The difficulty of this site is that it offers a binder very little to hold. Much of its surface is made of glycine, alanine and serine, too small to form deep pockets. A single isoleucine supplies most of the grease, two acids sit close by it, and a loop with a proline and a glycine lies at the edge. An antibody has to cover the small residues closely, use the isoleucine, and answer the negative charge.

The target is a bacterial ACT domain-containing protein, and the binder is an antibody Fv. Every structure and every outcome described here is computed; none has been measured in a laboratory.

Target sequence: MALFTMQVSLPDRPGSLGMLASAIGSAGADIRGLEVLKSEGGTGYDQITVAVPGTDPSDLVEILNSIGGVEVLSIEPVAN

Starting design: VH: EVQLQQSGAELVKPGASVKLSCTASGFTAPIDYSHWVKQRPEQGLEWIGRIILNIGSTKYDPKFQGKATITADTSSNSAYLQLSSLTSEDTAVYYCSRSETALNVDYWGQGTLVTVSA VL: DIQMTQSPSSLSASLGGKVTITCKASQDIDEILAWYQHKPGKGPRLLIHYADRLEPGIPSRFSGSGSGRDYSFSISNLEPEDIATYYCLQLDDGYTFGGGTKLEIK

Here is the predicted structure of the unmutated complex.
């Protein structure tokens, strides 16, 4: 697995983070850290550190972006 | 109860194409993976590729790039494997599988025999 | 690509005995490894996932262990129904089967 840090926007309502975490798990990724950044206009912004199978997070990004109200804003490898 | 039903055996000529089907019943998942696996006579299992049905995203083992095309039809809960430019090396049993996560391959079909013969 | 080296390719054992099969990965796969039983005319059957987690309904005489690159699978108290070919599968980076182990009971 390889470590990535991503920033994600999601609906700011009960259950949104749980749904996001379930989708991350279905992609085979393991959540290693989470930081709530802000909430504005009904949209929440989180920074999530994930361990992703292999070295290519493209499946994870496609899966998360397929969820209504969810957008992966950035994803970067964790530096050495 | 999850059941995967694969299409029947195929006898085809070299150079042709064939399309195999796999239909699941009793399986639903928010993220839905379908895999295809090849087994040549008296050989081991080889992973061909997979599709995420609800997204259409595919990945293939490099060995099968250009040989195999995996598609899906979410309305019939089905996945398909198309094999092109058939040769004797393509004579095998082809298995489908379904899972709800990238880290498991849980449910399997019965296999479909493809025989490539002049 | 992750390569999986499974050993032995075949083995023969007595009823009631124990066998051990190994898989070695070309890199650390973080225990993301499964074991399958395969009998002719049937689809593969998942026995163990995450290296050592027994699937529901699988008898406890099947077991798995390992970490890093080195993994083992054992069947104790061998029964006639255990005649099959067994495969490991790594799922950490793509999907790679081991070469298989054909088990016969004498």
């Amino acid at each position: 697995m390889a470590l990535f840090t991503m920033q994600v926007s999601l609906p700011d309502r009960p259950g949104s983070l749980g749904m996001l975490a379930s989708a991350i798990g279905s992609a085979g990724a393991d959540i290693r850290g989470l930081e709530v950044l802000k909430s504005e206009g009904g949209t929440g912004y989180d920074q999530i550190t994930v361990a992703v199978p292999g070295t290519d997070p493209s499946d994870l990004v496609e899966i998360l972006n397929s969820i209504g109200g969810v957008e992966v804003l950035s994803i970067e490898p964790v530096a050495n | 109860e999850v059941q995967l039903q694969q299409s029947g055996a195929e006898l085809v000529k070299p150079g042709a194409s064939v399309k195999l089907s796999c239909t699941a019943s009793g399986f639903t998942a928010p993220i839905d993976y379908s895999h295809w696996v090849k087994q040549r006579p008296e050989q081991g299992l080889e992973w061909i590729g997979r599709i995420i049905l609800n997204i259409g995203s595919t990945k293939y083992d490099p060995k099968f790039q250009g040989k195999a095309t995996i598609t899906a039809d979410t309305s019939s809960n089905s996945a398909y494997l198309q094999l092109s430019s058939l040769t004797s090396e393509d004579t095998a049993v082809y298995y489908c599988s379904r899972s709800e996560t990238a880290l498991n391959v849980d449910y399997w079909g019965q296999g479909t025999l493809v025989t490539v013969s002049a | 690509d992750i390569q999986m080296t499974q050993s032995p390719s075949s083995l023969s054992a007595s009823l009631g005995g124990k066998v051990t099969i190994t898989c070695k990965a070309s890199q650390d796969i973080d225990e993301i490894l499964a074991w399958y039983q395969h009998k002719p005319g049937k689809g593969p059957r998942l026995l163990i996932h995450y290296a050592d987690r027994l699937e529901p309904g699988i008898p406890s005489r099947f077991s798995g262990s390992g970490s890093g690159r080195d993994y083992s699978f054992s069947i104790s108290n061998l029964e006639p129904e255990d005649i099959a070919t067994y495969y490991c599968l790594q799922l950490d980076d793509g999907y790679t089967f081991g070469g298989g182990t054909k088990l016969e009971i004498k």

Binder residues carry the prefix H: or L: for heavy or light chain, and residues without a prefix belong to the target. Numbering simply runs along each chain as shown.

On the target, one helix contributes Ala23, Ser26 and Ala27, and another contributes Asp59, Glu62, Ile63 and Ser66. Met1, Gly28, Pro53 and Gly54 lie in loops. In the starting design, the heavy chain covers the helices: H:Ile31, H:Ile52 and H:Ile55 all reach Ile63, H:Tyr33 sits on Ser26, and H:Arg50 and H:Lys59 form salt bridges with Asp59. The light chain meets Gly54 through L:Asp92 and L:Asp93. This design is the first incumbent.

## Variant 1: H:Ile55 and L:Asp92

This variant carries two mutations: tyrosine in place of H:Ile55 and valine in place of L:Asp92. H:Ile55, in CDR-H2, lies against Glu62, Ile63 and Ser66. L:Asp92, in CDR-L3, pairs backbone to backbone with Gly54.

The variant scores far below the incumbent, which stays. The model finds no reliable placement for the pair, so there are no new contacts to read. One mutation puts a bulkier, more polar side chain near Ile63 and the other removes a charge near Gly54, but their effects can't be separated here.

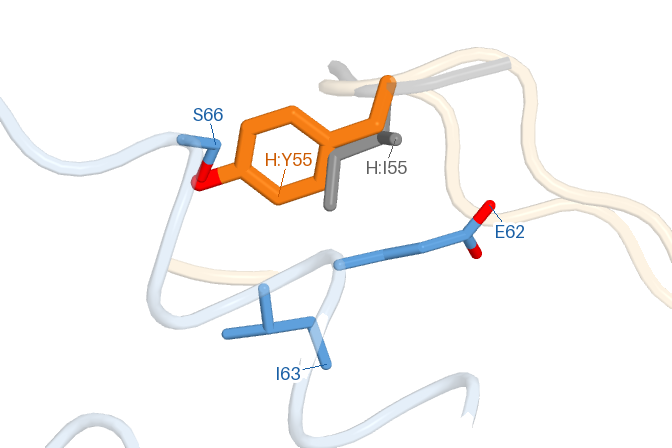
Close-up of tyrosine in place of H:Ile55, laid onto the earlier design's pose, with target residues Glu62, Ile63 and Ser66; the old side chain is gray, the new one orange and the target blue. These views use one predicted model apiece and draw its polar contacts as dashes; the description keeps to bonds found in a majority of the models.

## Variant 2: H:Tyr33 to methionine

The mutation is methionine in place of H:Tyr33, in CDR-H1. The tyrosine rests on Ser26 and its side chain hydrogen-bonds to that residue's backbone.

With methionine the design scores below the incumbent, and H:Tyr33 is kept. H:Met33 holds no steady contact with the target. Nearby, H:Ser57 trades its hydrogen bond with Glu62 for one with Asp59, H:Ile52 gains contact with Asp59, and H:Ile55 loses Ile63. A likely reason is that methionine has neither the aromatic ring nor the hydrogen-bonding group of tyrosine.

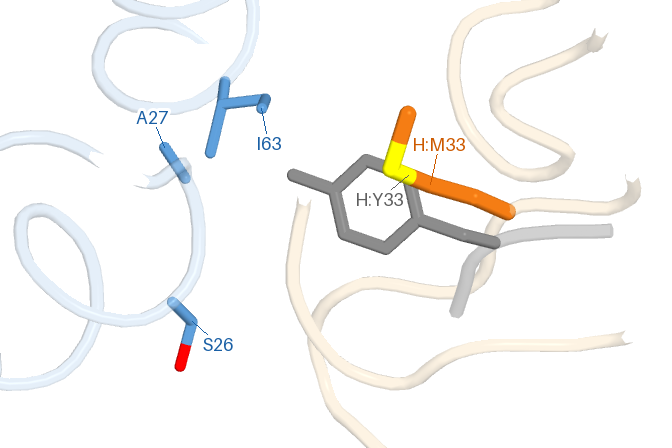
Close-up of methionine in place of H:Tyr33, with target residues Ser26, Ala27 and Ile63.

## Variant 3: H:Ala102 and L:Asp93

Here isoleucine stands in place of H:Ala102 and histidine in place of L:Asp93. H:Ala102, in CDR-H3, forms a backbone-to-backbone hydrogen bond with Ser26. L:Asp93, in CDR-L3, lies against Gly54.

The incumbent survives again, as the pair scores below it. H:Ile102 now touches Ala27, Gly28 and Pro53, but its backbone bond to Ser26 is gone. L:His93 still meets Gly54, and the side chain of L:Asp92 gains a hydrogen bond to that glycine's backbone. The larger side chain at H:102 may disturb the close approach to Ser26, though the histidine could also share the blame.

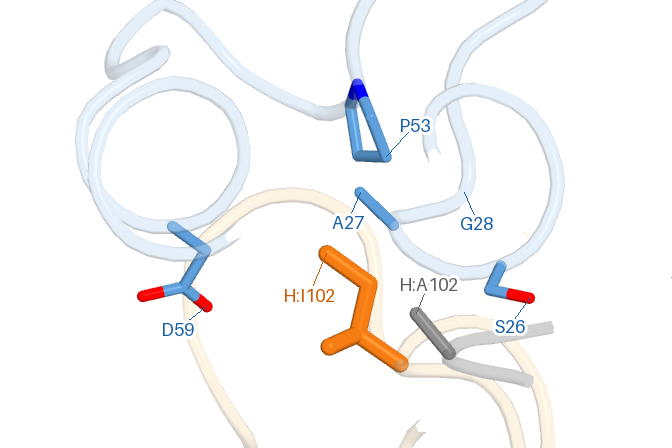
Close-up of isoleucine in place of H:Ala102, with target residues Ser26, Ala27, Gly28, Pro53 and Asp59.

## Variant 4: H:Tyr33 to tryptophan

The next mutation is tryptophan in place of H:Tyr33, the residue that sits on Ser26 and hydrogen-bonds to its backbone.

This variant scores above the incumbent and replaces it, so H:Trp33 is carried forward. The tryptophan keeps a side-chain hydrogen bond to the backbone of Ser26 and now lies against Ile63. The probable benefit is a larger aromatic surface for the isoleucine without giving up the polar contact.

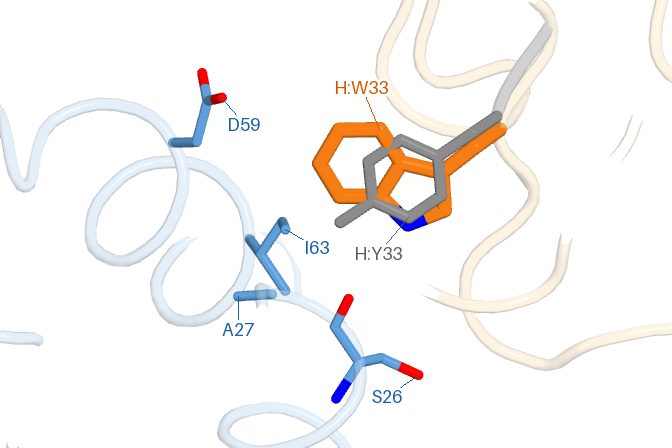
Close-up of tryptophan in place of H:Tyr33, with target residues Ser26, Ala27, Asp59 and Ile63.

## Variant 5: H:Ile52 and L:Ile32

Two mutations come together: methionine in place of H:Ile52 and phenylalanine in place of L:Ile32. H:Ile52, in CDR-H2, sits on Ile63. L:Ile32, in CDR-L1, is only in marginal contact with Met1.

Together they score below the incumbent, and both isoleucines return. H:Met52 still reaches Ile63, L:Phe32 makes fuller contact with Met1, and H:Trp33 gains Asp59. Against that, H:Lys59 loses a salt bridge with Asp56, H:Ala102 loses Ala27 and L:Asp93 loses Gly54. These scattered losses may matter more than the gains, but the contacts don't show which mutation is responsible.

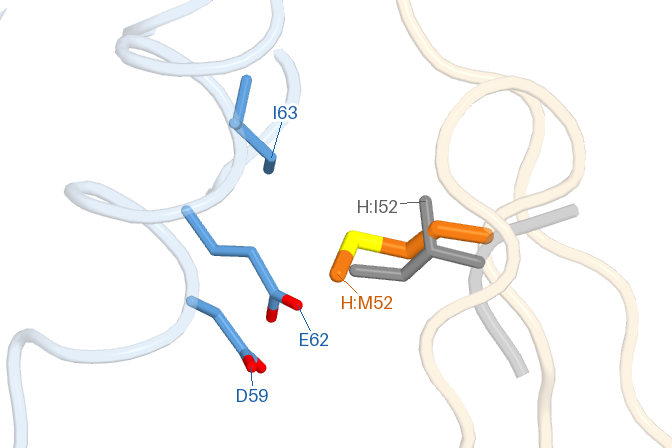
Close-up of methionine in place of H:Ile52, with target residues Asp59, Glu62 and Ile63.

## Variant 6: H:Ala102 to methionine

Methionine now takes the place of H:Ala102. In the incumbent this alanine bonds backbone to backbone with Ser26 and also touches Ala27.

The result scores below the incumbent, so the alanine stays. H:Met102 keeps both of those contacts, and the only listed loss is L:Asp93 against Gly54. The contacts alone hardly account for the drop; the extra bulk of methionine beside such small target residues is a plausible cause.

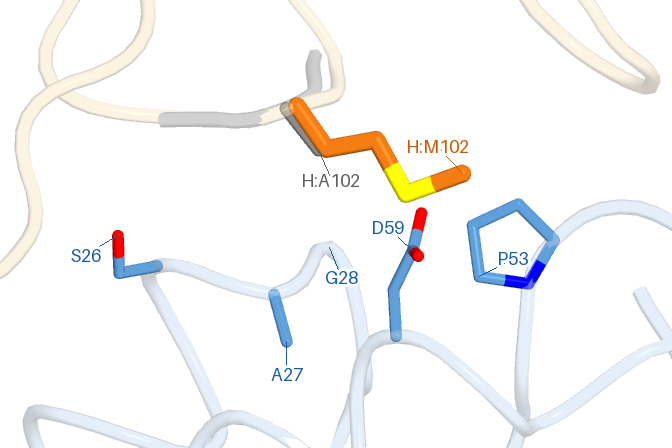
Close-up of methionine in place of H:Ala102, with target residues Ser26, Ala27, Gly28, Pro53 and Asp59.

## Variant 7: L:Asp93 to lysine

This mutation reverses a charge: lysine in place of L:Asp93, which lies against Gly54.

The variant scores level with the incumbent, and the aspartate is retained. L:Lys93 has only a slight contact with Gly54, while the side chain of L:Asp92 picks up a hydrogen bond to that residue's backbone. Glycine has no side chain or charge to reward either residue, which probably explains the indifference.

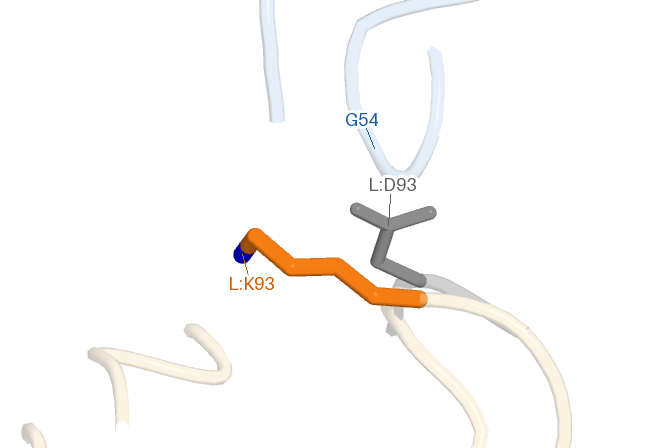
Close-up of lysine in place of L:Asp93, with target residue Gly54.

## Variant 8: H:Ser57 to leucine

Leucine replaces H:Ser57, a CDR-H2 residue that hydrogen-bonds to Glu62.

There is no real change in score, and the incumbent keeps its serine. H:Leu57 lies against Asp59 and Glu62, but the hydrogen bond to Glu62 is lost, as is the salt bridge between H:Lys59 and Asp56. Leucine adds contact area but can't answer the charge of two acids, so gain and loss may roughly cancel.

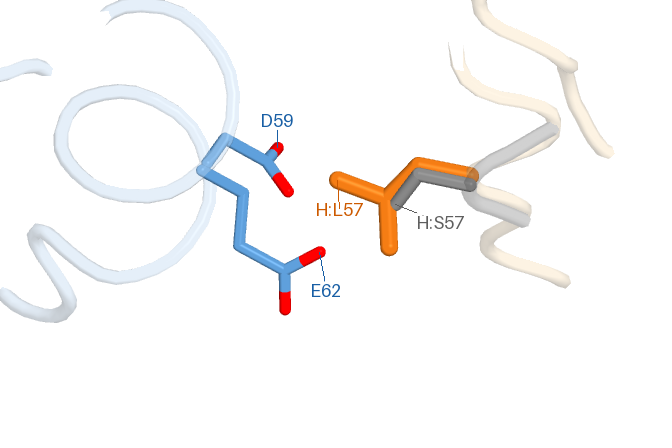
Close-up of leucine in place of H:Ser57, with target residues Asp59 and Glu62.

## Variant 9: L:Asp30 to serine

The mutation is serine in place of L:Asp30, in CDR-L1, whose side chain hydrogen-bonds to the backbone of Met1.

Serine scores about the same as the incumbent, and the aspartate remains. L:Ser30 is shorter and loses that hydrogen bond, keeping only a light touch on Met1. This suggests that the bond adds little to predicted binding.

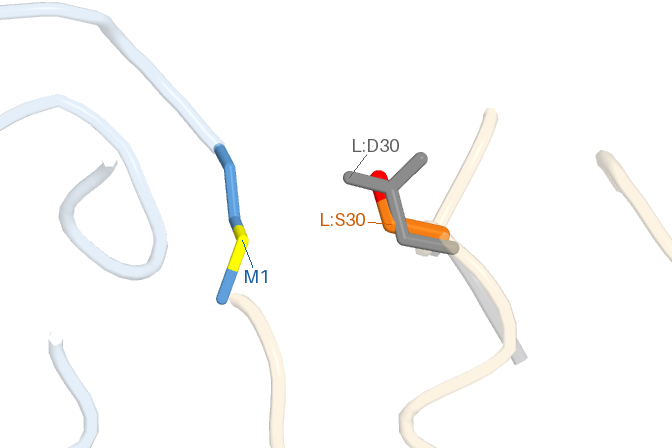
Close-up of serine in place of L:Asp30, with target residue Met1.

## Variant 10: L:Asp92 to tyrosine

Tyrosine is placed where L:Asp92 was. The aspartate's listed contact is a backbone-to-backbone hydrogen bond with Gly54; its side chain adds nothing steady.

The variant scores above the incumbent and takes its place, carrying L:Tyr92 forward with H:Trp33. The backbone bond to Gly54 persists, and the new side chain lies on Met1, Pro53 and Gly54 and hydrogen-bonds to the backbone of Met1. L:Ile32 also gains contact with Pro53. An aromatic ring with a polar group seems well suited to this loop, where proline and methionine offer nonpolar surface beside exposed backbone.

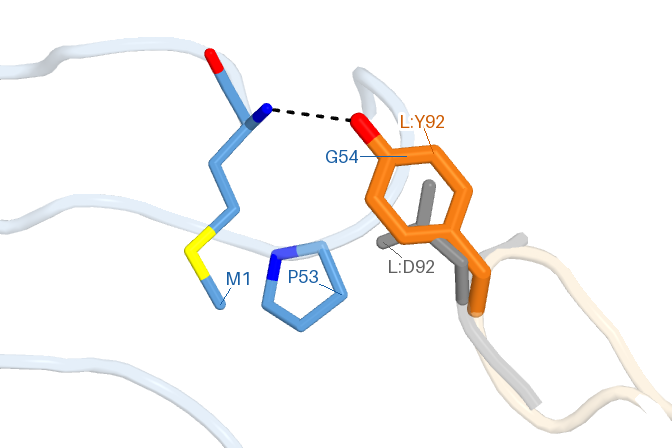
Close-up of tyrosine in place of L:Asp92, with target residues Met1, Pro53 and Gly54.

## Variant 11: H:Arg50 and L:Asp93

Lysine in place of H:Arg50 is combined with leucine in place of L:Asp93. H:Arg50, in CDR-H2, forms a salt bridge with Asp59, and L:Asp93 rests on Gly54.

This pair scores far below the incumbent, and both original residues return. The model offers no trustworthy pose, so the fate of the salt bridge is unknown. Lysine keeps the positive charge but not the larger, flat charged group of arginine, which may be what matters; L:Leu93 can't be excluded as a contributor.

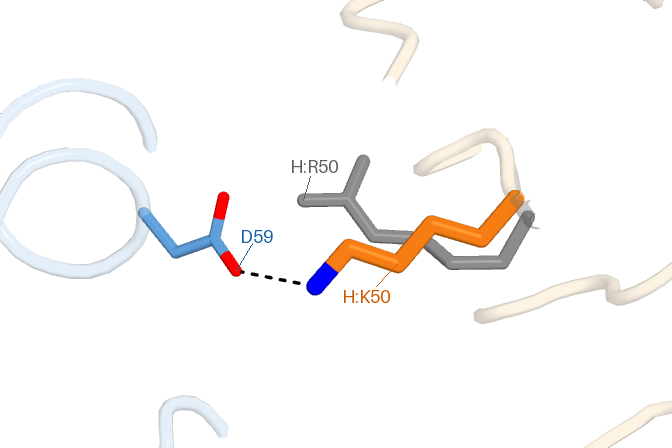
Close-up of lysine in place of H:Arg50, with target residue Asp59.

## Variant 12: L:Tyr92 to leucine

Leucine now replaces L:Tyr92, which touches Met1, Pro53 and Gly54, hydrogen-bonds to the backbone of Met1, and pairs backbone to backbone with Gly54.

The leucine variant scores below the incumbent, so the tyrosine stays. L:Leu92 keeps the backbone pairing and the contact with Pro53, but loses Met1 altogether, and L:Ile32 comes away from Pro53. Greasy character alone appears not to be enough here; leucine lacks both the ring and the hydroxyl.

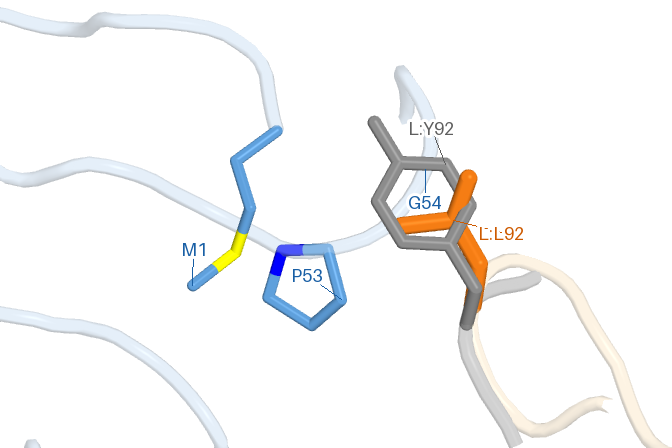
Close-up of leucine in place of L:Tyr92, with target residues Met1, Pro53 and Gly54.

## Variant 13: H:Ile31 and H:Ser57

Two heavy-chain mutations are made at once: valine in place of H:Ile31 and lysine in place of H:Ser57. H:Ile31, in CDR-H1, lies on Ser26 and Ile63, while H:Ser57 hydrogen-bonds to Glu62.

The pair scores above the incumbent, and both mutations are carried forward. H:Val31 keeps its old contacts and adds Ala23. H:Lys57 forms salt bridges with Asp59 and Glu62 and hydrogen-bonds to Ser58. H:Trp33 gains Ala27 and a hydrogen bond to the backbone of Ser26, and H:Ile52 gains Asp59, though H:Ile55 loses Ser66, H:Thr101 its bond to the Ser26 backbone, and H:Ala102 its contact with Ala27. A positive charge facing two acids is the likeliest source of the gain, but valine was not tested apart from it.

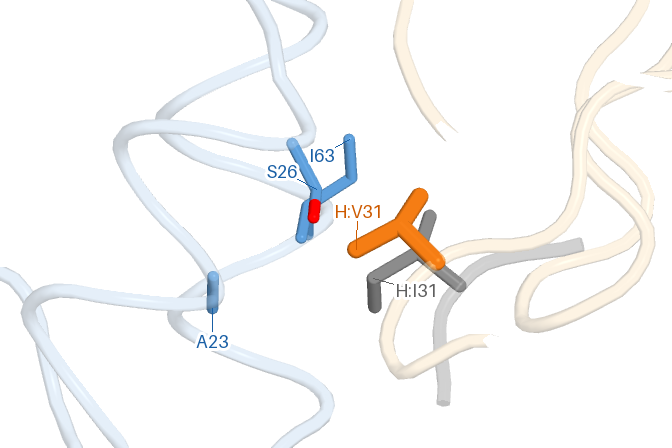
Close-up of valine in place of H:Ile31, with target residues Ala23, Ser26 and Ile63.

## Variant 14: H:Ile55 to phenylalanine

Phenylalanine takes the place of H:Ile55, which in the current incumbent lies against Glu62.

It scores far below the incumbent, and the isoleucine is kept. H:Phe55 actually touches more of the target, namely Glu62, Ile63 and Ser66, while H:Trp33 loses Ala27. The listed contacts don't explain so large a fall; the size of the ring may carry a cost they don't capture.

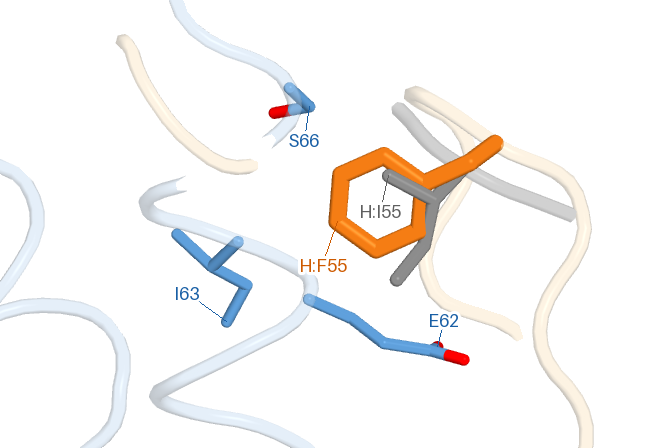
Close-up of phenylalanine in place of H:Ile55, with target residues Glu62, Ile63 and Ser66.

## Variant 15: H:Ile55 to tyrosine

Tyrosine is tried in place of H:Ile55, this time as a single mutation. The isoleucine still has its contact with Glu62.

Again the design scores far below the incumbent, which is unchanged. H:Tyr55 reaches Ile63, Ser66 and Ile67 but no longer Glu62. H:Thr101 regains a hydrogen bond to the backbone of Ser26 as H:Trp33 loses its own. As with phenylalanine, new contacts don't bring a better prediction, and a bulky ring looks like a poor fit at this position.

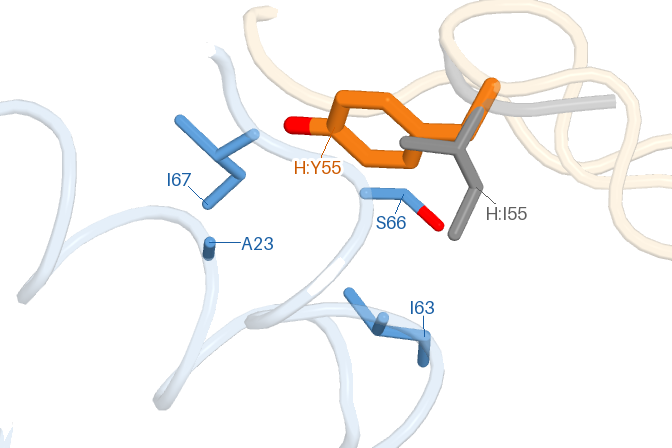
Close-up of tyrosine in place of H:Ile55, with the old binder laid onto the new pose and target residues Ala23, Ile63, Ser66 and Ile67.

## Variant 16: H:Arg50 and L:Tyr92

This variant puts isoleucine in place of H:Arg50 and arginine in place of L:Tyr92. H:Arg50 holds its salt bridge with Asp59; L:Tyr92 covers Met1, Pro53 and Gly54, with hydrogen bonds to the backbone of Met1 and Gly54.

The double mutant scores far below the incumbent, and neither change is kept. Its predicted pose is too uncertain to read contacts from. Isoleucine can't form a salt bridge with Asp59, and arginine has no aromatic ring for the loop, so either loss could contribute.

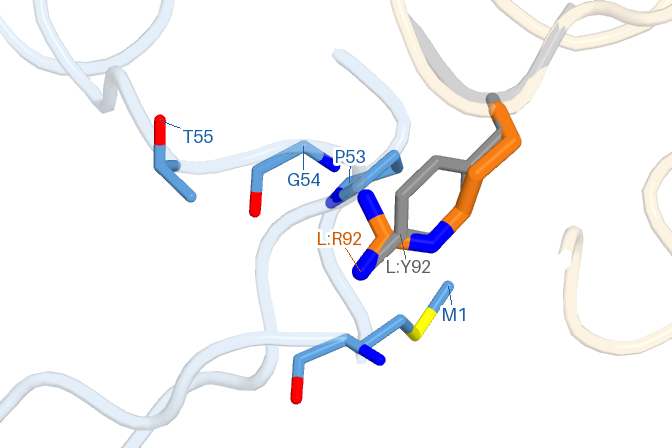
Close-up of arginine in place of L:Tyr92, laid onto the earlier design's pose, with target residues Met1, Pro53, Gly54 and Thr55.

## Variant 17: L:Asp30 to proline

Proline replaces L:Asp30, whose side chain hydrogen-bonds to the backbone of Met1.

The score is level with the incumbent's, and the aspartate stays. L:Pro30 only grazes Met1, and L:Ile32 loses Pro53. Proline's side chain can't replace the lost hydrogen bond, yet the prediction hardly moves, so this contact again looks dispensable.

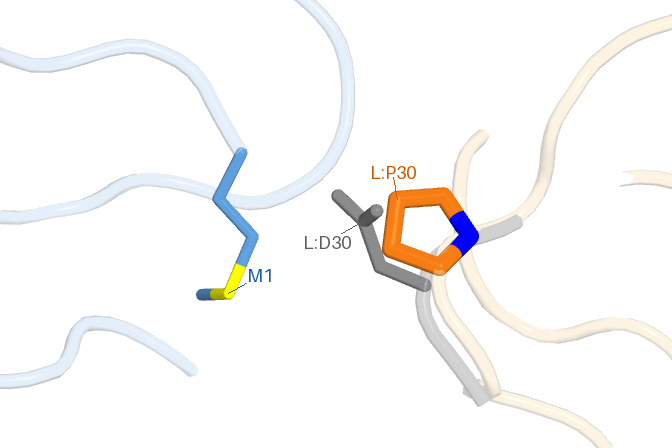
Close-up of proline in place of L:Asp30, with target residue Met1.

## Variant 18: L:Asp93 to serine

The mutation is serine in place of L:Asp93, which lies against Gly54.

Serine matches the incumbent without passing it, and the aspartate is retained. L:Ser93 makes only a faint contact with Gly54. The smaller, uncharged side chain costs nothing noticeable, probably because glycine offers so little to engage.

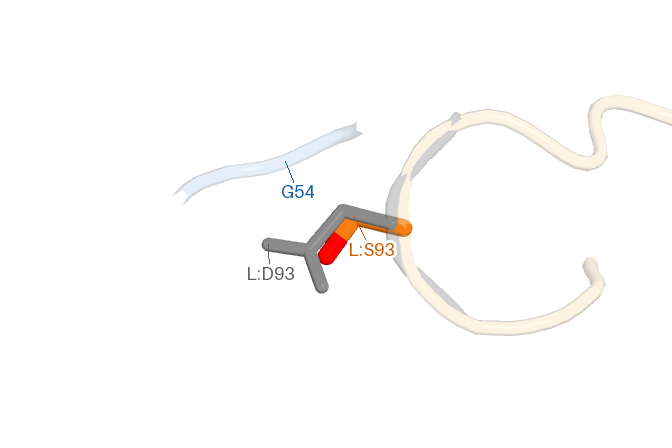
Close-up of serine in place of L:Asp93, with target residue Gly54.

## The final design

The overall best is the design from variant 13. It differs from the start by H:Val31, H:Trp33, H:Lys57 and L:Tyr92, scores far above it, and has a confidently predicted interface.

Final design: VH: EVQLQQSGAELVKPGASVKLSCTASGFTAPVDWSHWVKQRPEQGLEWIGRIILNIGKTKYDPKFQGKATITADTSSNSAYLQLSSLTSEDTAVYYCSRSETALNVDYWGQGTLVTVSA VL: DIQMTQSPSSLSASLGGKVTITCKASQDIDEILAWYQHKPGKGPRLLIHYADRLEPGIPSRFSGSGSGRDYSFSISNLEPEDIATYYCLQLYDGYTFGGGTKLEIK

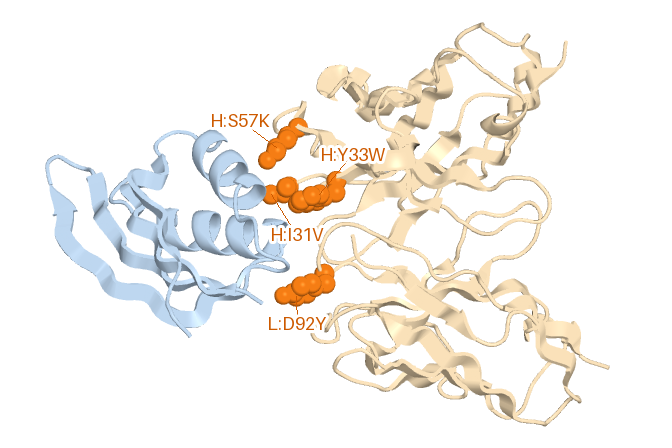
The whole final complex, with the target pale blue, the binder pale orange, and the side chains that differ from the start shown as orange spheres.

## What this target wants from a binder

The predictions favor a heavy chain that covers the two helices and a light chain that holds the loop at the edge. At H:33 they favor a large aromatic side chain that can also hydrogen-bond to the backbone of Ser26: tryptophan scores above tyrosine, and methionine below it. H:55 should stay isoleucine, since phenylalanine and tyrosine each fall far behind even while touching more of the target. H:52 is best left as isoleucine too, although methionine was tried there only alongside a change at L:32.

The acids call for positive charge. Lysine at H:57 engages both Asp59 and Glu62 and belongs to a winning pair, whereas leucine there brings no change; valine at H:31 shares the credit with the lysine. Arginine at H:50 looks important for Asp59, because both variants that replace it collapse, but each also carries a second mutation.

Against Ser26 and its small neighbors, H:102 favors alanine. Methionine alone scores lower, and so does isoleucine paired with a light-chain change.

On the loop, L:92 favors tyrosine, which reaches Met1, Pro53 and Gly54. Aspartate and leucine both score lower, and arginine fails in company with the loss of H:Arg50. L:30 and L:93 are tolerant: serine or proline at the first, and lysine or serine at the second, leave the prediction about where it was. Those two positions are the freest to serve other needs.

The main things to avoid are bulk at H:55 and H:102, and counting contacts as if each were worth the same. Several variants here gain contacts and still score lower.